Engineer: The target is a BFN domain-containing protein from Methanosarcinales: MDEFIPVSVKGVYVINTISGLTPMILITDEERNIMPIYVGMSEGISINLALNNEVTPRPMTHDLMVNAIEGLGARITDVFIDEIHDGTFYARLVLINNGSTLEIDARPSDCISLAIRVNASIMICRSVFESSLITEDELEGMITLDSLL

The starting nanobody, numbered sequentially along its chain, is: QVQLQESGGGLVQAGGSLRLSCTTSGRTSRIYLLSWFRQAPGEEREFVGAIIWSSGSTYYADSVKGRFTISRDNAKNTFYLQMNSLKTEDTAVYYCAARDPGPRNSSEEDYAYWGQGTQVTVSS

Folding the sequences together gives this model.
């Protein structure tokens, strides 16, 4: 069974390709290794808002989800990014309610967006992380979403 | 395998304090959640509180919030339950339990590892 390691979000980035802007989340470990997770633009914006602690005039979907979960008495504790199949990363969102846990299959982008909002742990399977790292050259082609607004 | 052993139970008067320890051994790097439960005779096991391994975040049942504190000492591989302002209704056997991040879509056993329990008795 592979070990899980803690990771954090470096930021939301884009790379400019011939086919257009491709948004991604950059995930980093304690040793500054970096892995990208490609997301849709709306998911990237949601994560970026949470990273910047920005409050929008209307609650966004991820804000609503936190409110609903907490309103029912549960807490988000962890996100695990634990598999990759055919280029798709799989994650599970972990809730605790009165000592019982619930694991919900979810997209990494949704899990990460929720985790940032509540300061929950983000964990990744070591083999998934190590197989998906980018080089310094690949990183140099990326700019932050904030620089594009 | 992870092994858990509670200690520090005993008799204490209402209003008093007691600190329980949960010593962990084995493959402790697999623990992501450690929880304290308690069970009085003839009652269902009750959640007391939990600590997240990676973040150190803690969560408490409403009945103990503000009175009990969970902490850890990584150098000793030990977790603590500090119980203050004890009440007679806190009388129970206290258990520590641990959950690891098992395979995706595994069975729904919340806690794979349990200690043997330590008795706490609060007298009036």
């Amino acid at each position: 069974m592979d070990e899980f390691i803690p990771v954090s979000v470096k930021g939301v980035y884009v790379i400019n390709t011939i086919s257009g802007l491709t948004p991604m989340i950059l995930i980093t470990d304690e040793e500054r290794n970096i892995m990208p997770i490609y997301v849709g633009m709306s998911e990237g914006i949601s994560i970026n808002l949470a990273l910047n602690n920005e409050v929008t005039p209307r609650p966004m979907t991820h804000d609503l989800m936190v409110n609903a979960i907490e309103g029912l008495g549960a807490r988000i504790t962890d996100v695990f990014i634990d598999e990759i199949h055919d280029g798709t990363f799989y994650a599970r969102l972990v809730l605790i309610n009165n000592g019982s846990t619930l694991e919900i299959d979810a997209r990494p982008s949704d899990c990460i967006s929720l985790a940032i909002r509540v300061n929950a742990s983000i964990m990744i399977c070591r083999s998934v992380f190590e197989s998906s790292l980018i080089t310094e050259d690949e990183l140099e082609g990326m700019i932050t979403l904030d620089s594009l607004l | 395998q992870v092994q858990l052993q509670e200690s520090g139970g005993g008799l204490v008067q209402a209003g008093g304090s007691l600190r329980l320890s949960c010593t962990t051994s084995g493959r402790t790097s697999r623990i992501y959640l450690l929880s304290w439960f308690r069970q009085a005779p003839g009652e269902e096991r009750e959640f007391v509180g939990a600590i997240i391994w990676s973040s150190g975040s803690t969560y408490y049942a409403d009945s103990v919030k503000g009175r009990f504190t969970i902490s850890r000492d990584n150098a000793k591989n030990t977790f603590y339950l500090q119980m203050n302002s004890l009440k007679t209704e806190d009388t129970a056997v206290y258990y520590c339990a641990a959950r690891d991040p098992g395979p995706r879509n595994s069975s729904e056993e919340d806690y794979a590892y349990w200690g043997q329990g330590t008795q706490v008795t609060v007298s009036s």

Analyst: All structures and binding changes here are computed predictions, not laboratory measurements.

Engineer: What does Tyr111Gly in the binder's CDR3 do? The tyrosine rests on target Gly99 and hydrogen-bonds to its backbone.

Analyst: It is predicted to be beneficial, so this variant becomes the parent for further replacements. Gly111 has no lasting contact. Binder Arg27 gains a hydrogen bond to the target's Met1 backbone, and binder Arg30 meets target Phe4 while nearing the like-charged Arg92. Binder Arg99 loses its salt bridge to target Glu103. Removing the ring may let the nanobody settle differently.

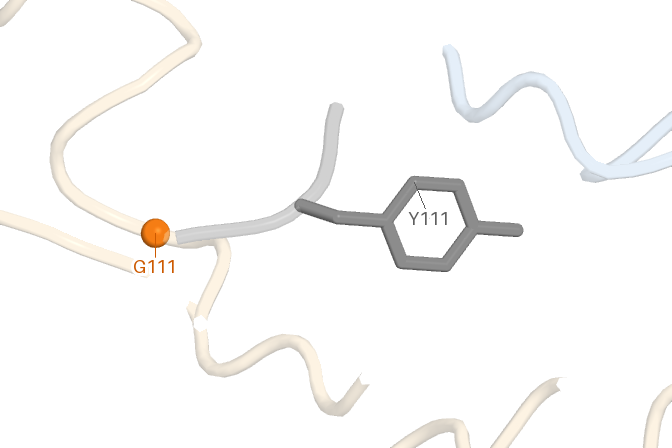
Tyr111Gly, with the old residue gray and the new orange; target residues, otherwise blue, are too distant to appear. Each close-up shows one of several predicted models, with close polar atoms joined by dashes; a bond that most other predictions lack is treated as absent in the text.

Engineer: And Arg30Phe in CDR1? The arginine lies against target Met1 and Phe4, close to Arg92.

Analyst: That is predicted to be deleterious, so Arg30 stays. The phenylalanine only grazes target Phe4, and binder Arg27 loses its bond to target Met1. A flexible, polar side chain may suit this chain end better, despite the nearby positive charge.

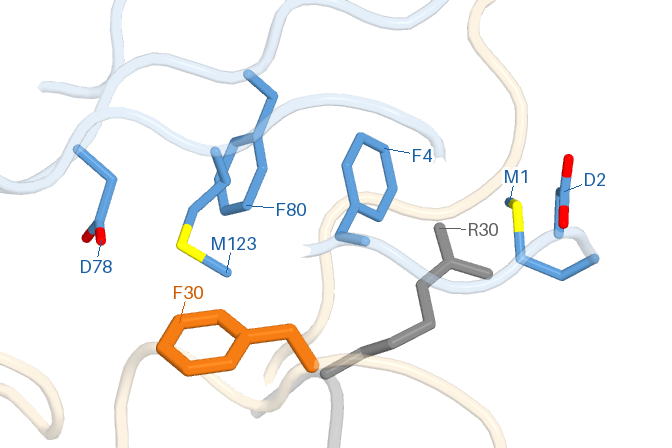
Arg30Phe, with target residues including Met1, Asp2 and Phe4.

Engineer: In CDR1, Tyr32 covers target Phe80 and Val94 and hydrogen-bonds to Glu103. What about Tyr32Leu?

Analyst: The prediction is strongly deleterious, and the parent stands. No reliable binding arrangement emerges. Leucine is hydrophobic but lacks the flat ring and hydroxyl that this site probably needs.

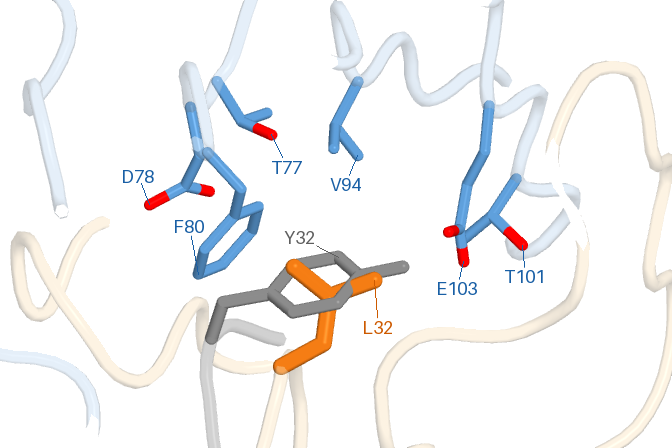
Tyr32Leu, with target residues including Phe80, Val94 and Glu103.

Engineer: How does Arg104Thr in CDR3 fare? The arginine forms salt bridges with target Asp82 and Asp105, hydrogen-bonds to the Ala91 backbone, and touches Glu83 and Arg92.

Analyst: It is predicted to be severely deleterious and is dropped. The binder's placement becomes uncertain, plausibly because a short, uncharged threonine cannot span that acidic patch.

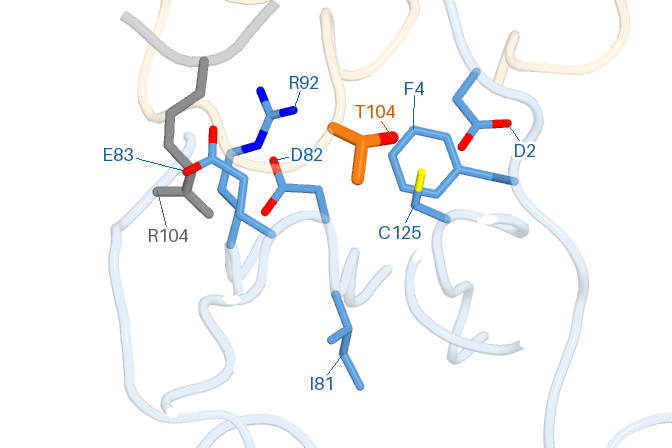
Arg104Thr overlaid on the parent's pose, near target Asp82, Glu83 and Arg92.

Engineer: Pro101 in CDR3 sits against target Phe4 and Phe80. What happens with Pro101Asn?

Analyst: A large deleterious effect is predicted, with no dependable pose, so the parent is kept. A polar amide is probably a poor partner for those two hydrophobic rings.

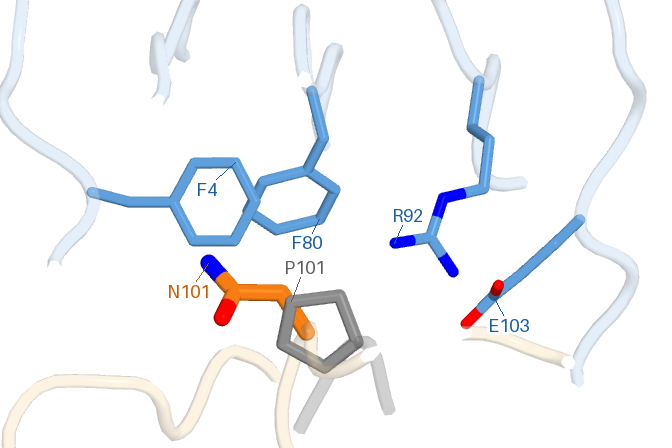
Pro101Asn overlaid on the parent's pose, with target Phe4, Phe80, Arg92 and Glu103.

Engineer: What about Glu108Asp, where the CDR3 glutamate just brushes target Thr101?

Analyst: This is predicted to be neutral and is not carried forward. Asp108 has no persistent contact, and binder Arg27 loses its bond to target Met1. Shortening the side chain while keeping its charge seems tolerable.

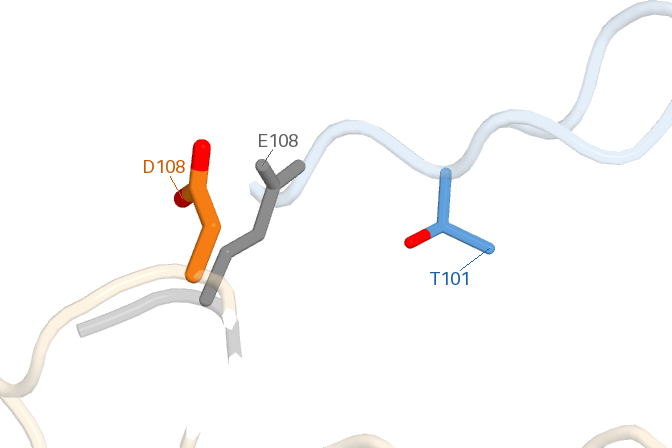
Glu108Asp beside target Thr101.

Engineer: The backbone of Gly102 in CDR3 hydrogen-bonds to target Arg92. How does Gly102Phe turn out?

Analyst: It is predicted to be strongly deleterious, so glycine remains. The variant has no trustworthy pose. A bulky ring may crowd the interface or disfavor the loop shape behind that bond.

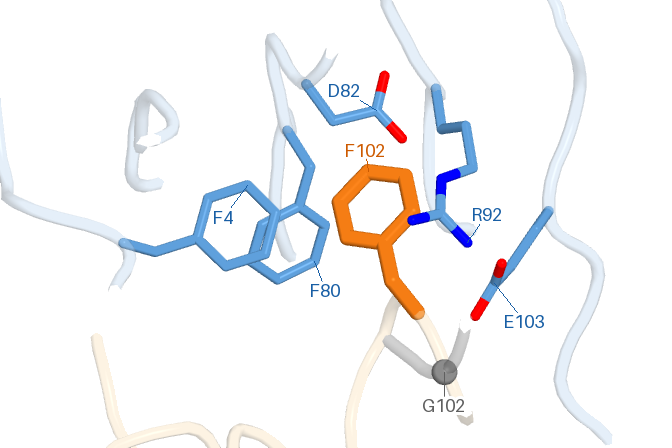
Gly102Phe overlaid on the parent's pose, near target Phe4, Phe80 and Arg92.

Engineer: And Tyr32His, replacing the tyrosine that contacts target Phe80, Val94 and Glu103?

Analyst: The replacement is predicted to be highly deleterious and is discarded. The binder cannot be placed with confidence. Histidine is aromatic and can hydrogen-bond, but may be too small and polar to do tyrosine's job.

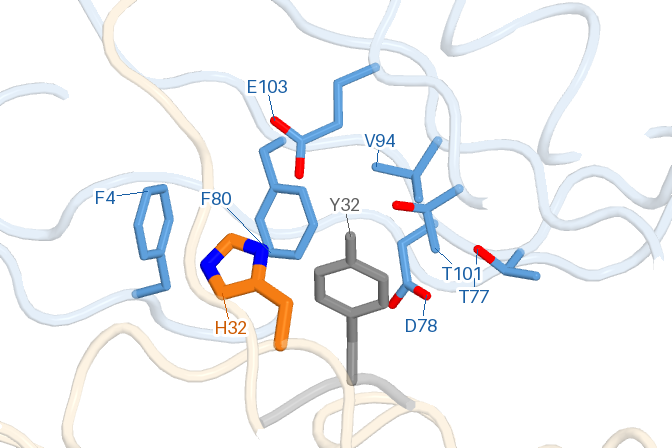
Tyr32His, with target residues including Phe80, Val94 and Glu103.

Engineer: Asp100 in CDR3 makes only glancing contact with target Glu103. What does Asp100Tyr do?

Analyst: The predicted effect is neutral, leaving the parent unchanged. Tyr100 finds no stable partner. Binder Glu108 gains contact with target Ser100 and a hydrogen bond to the Thr101 backbone. Meanwhile, binder Arg27 and Arg30 release target Met1, and Arg30 also leaves target Phe4. These shifts may cancel out.

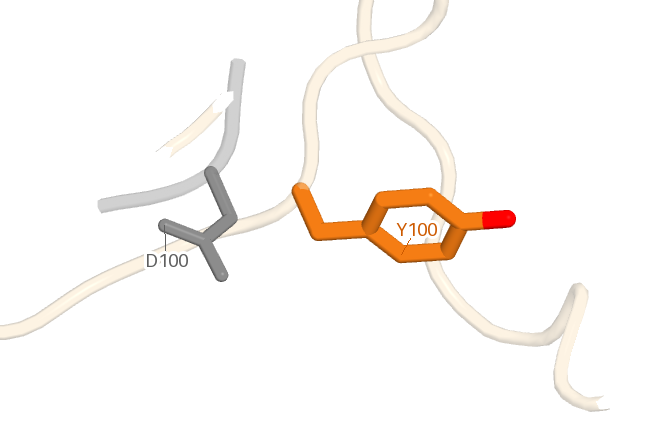
Asp100Tyr, with no target residue near enough to draw.

Engineer: What about Ile52Leu in CDR2? The isoleucine touches target Thr77 and Ile96.

Analyst: It is predicted to be neutral, and Ile52 stays. Leucine keeps the contact with target Thr77 but not Ile96, suggesting that the latter matters little here.

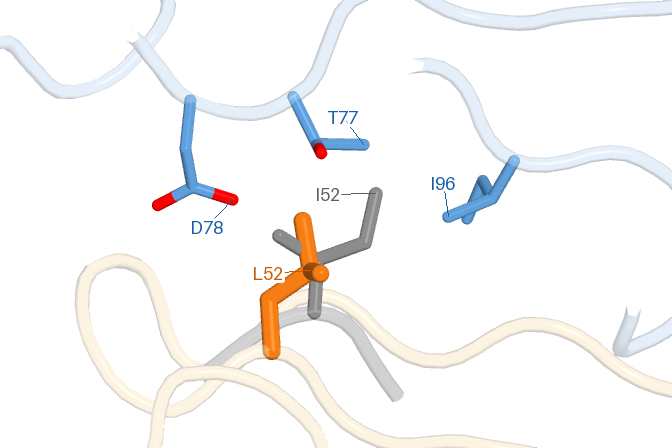
Ile52Leu with target Thr77, Asp78 and Ile96.

Engineer: And Asp100Glu, lengthening the acid that grazes target Glu103?

Analyst: The prediction is neutral, so it is not adopted. Glu100 still only skims target Glu103. Binder Arg99 regains its salt bridge to that residue, and binder Arg30 no longer sits near target Arg92, with no evident benefit. Position 100 appears tolerant, probably because it hardly engages the target.

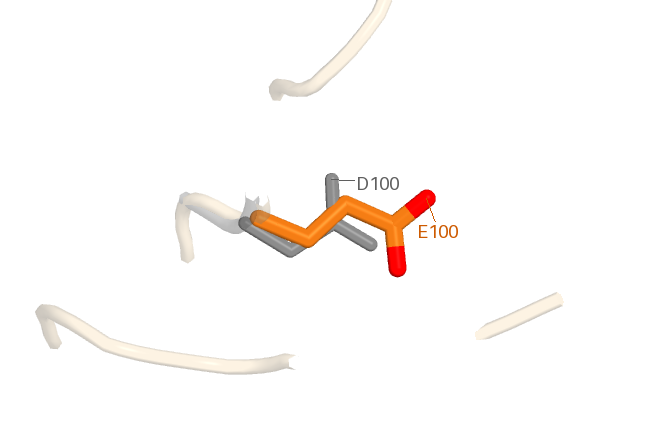
Asp100Glu, with no target residue within drawing range.

Engineer: How about Tyr32Lys, where the tyrosine lies on target Phe80 and Val94 and bonds to Glu103?

Analyst: It is predicted to be strongly deleterious and is set aside. No convincing complex results. Lysine could in principle pair with the glutamate, but apparently that cannot replace the ring's packing.

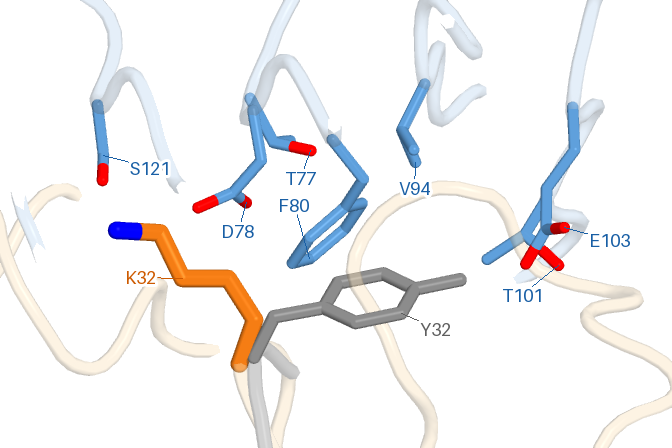
Tyr32Lys overlaid on the parent's pose, near target Phe80, Val94 and Glu103.

Engineer: And Tyr32Arg, starting from those same contacts?

Analyst: This too is predicted to be severely deleterious, with an uncertain pose, and Tyr32 is retained. Together, the leucine, histidine, lysine and arginine variants suggest a need for a large, uncharged aromatic ring, though none isolates the hydroxyl's contribution.

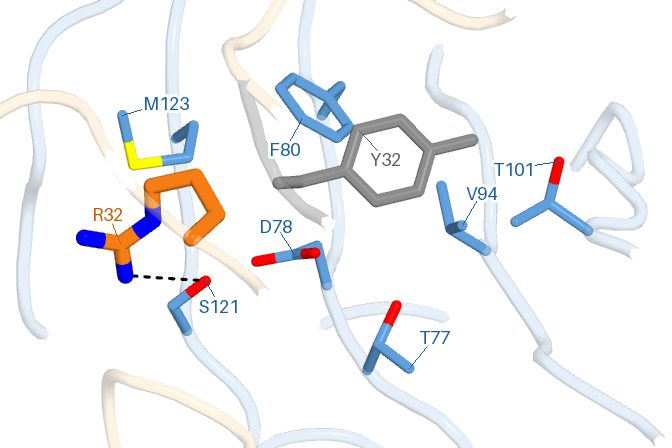
Tyr32Arg, with target residues including Asp78, Phe80 and Val94.

Engineer: What does Pro101Met do, replacing the proline against target Phe4 and Phe80?

Analyst: It is predicted to be beneficial and joins Tyr111Gly in the parent. Met101 keeps both contacts and also reaches target Arg92 and Glu103, while binder Ser54 gains a hydrogen bond to target Ser121. Methionine probably preserves the hydrophobic character that asparagine lacks while covering more surface than proline.

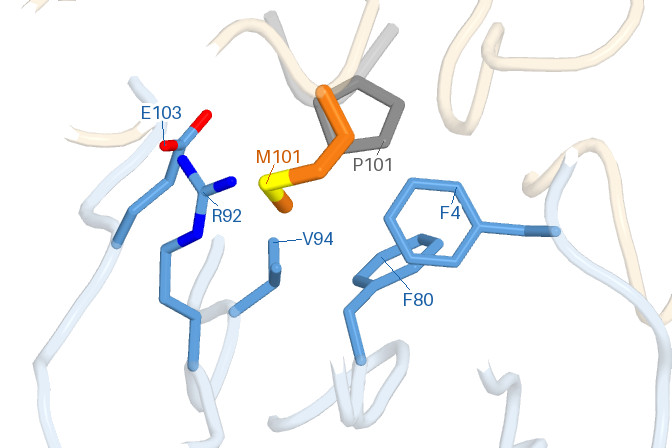
Pro101Met with target Phe4, Phe80, Arg92, Val94 and Glu103.

Engineer: Ser54 in CDR2 now hydrogen-bonds to target Asp78 and Ser121. What about Ser54Tyr?

Analyst: A beneficial effect is predicted, making this variant the parent. Tyr54 gives up both bonds and rests against target Phe80 and Met123. Covering those hydrophobic side chains may be worth more than polar bonds that compete with water.

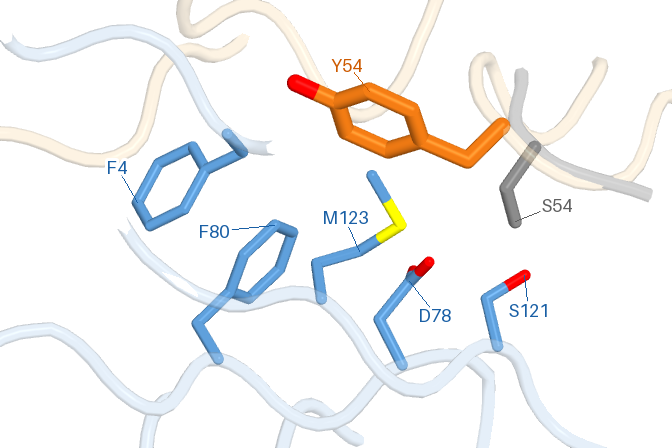
Ser54Tyr with target Phe4, Asp78, Phe80, Ser121 and Met123.

Engineer: And Glu108Ala, at the glutamate that lightly touches target Thr101?

Analyst: It is predicted to be strongly deleterious, so Glu108 stays. Ala108 has no consistent contact. Binder Leu33, Tyr54 and Tyr59 gain contacts with target Thr101, Phe4 and Thr77, respectively. Binder Arg30 loses target Phe4 and a bond to the Asp2 backbone, and binder Met101 loses target Glu103. These changes do not readily explain so large a drop. Since aspartate is tolerated in an earlier parent, the negative charge may matter.

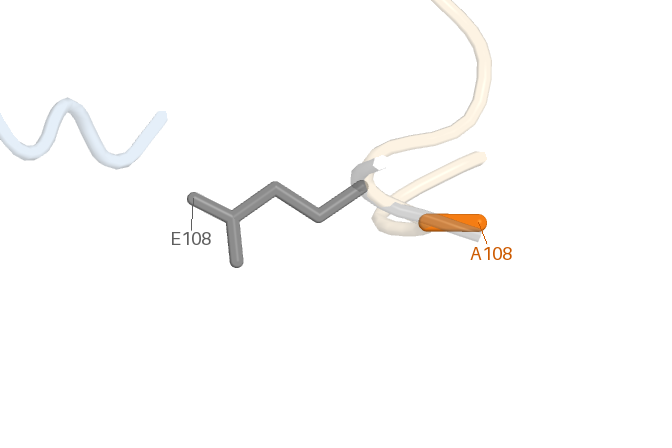
Glu108Ala, with the parent overlaid on the variant's pose and no target residue close enough to show.

Engineer: Which design is best overall?

Analyst: Tyr111Gly + Pro101Met + Ser54Tyr, which is predicted to be strongly beneficial relative to the start and has a confidently modelled interface: QVQLQESGGGLVQAGGSLRLSCTTSGRTSRIYLLSWFRQAPGEEREFVGAIIWYSGSTYYADSVKGRFTISRDNAKNTFYLQMNSLKTEDTAVYYCAARDMGPRNSSEEDGAYWGQGTQVTVSS

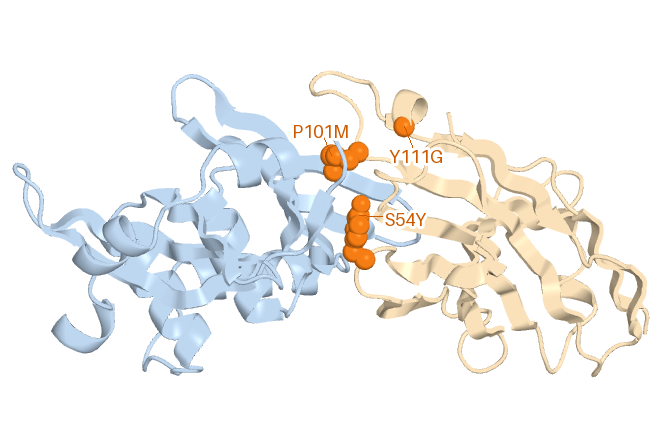
The final complex, with the target pale blue, the binder pale orange and the replaced residues as orange spheres.

Engineer: What does this target want from a binder?

Analyst: The predictions favor hydrophobic cover around target Phe80. Binder Tyr32, Tyr54 and Met101 all meet it, and extend to target Val94, Met123 and Phe4, respectively, with Tyr32 also bonding to target Glu103. They favor a long, positive side chain at binder position 104, where arginine pairs with target Asp82, Glu83 and Asp105, and glycine at binder position 102 for the backbone bond to target Arg92.

Around that core, they prefer the binder to keep arginine at 30, an acid at 108 and glycine rather than tyrosine at 111, while 52 and 100 tolerate the replacements tried. They argue against losing the tyrosine at 32, putting a polar amide at 101, adding bulk at 102, or using short, uncharged residues at 104 or 108.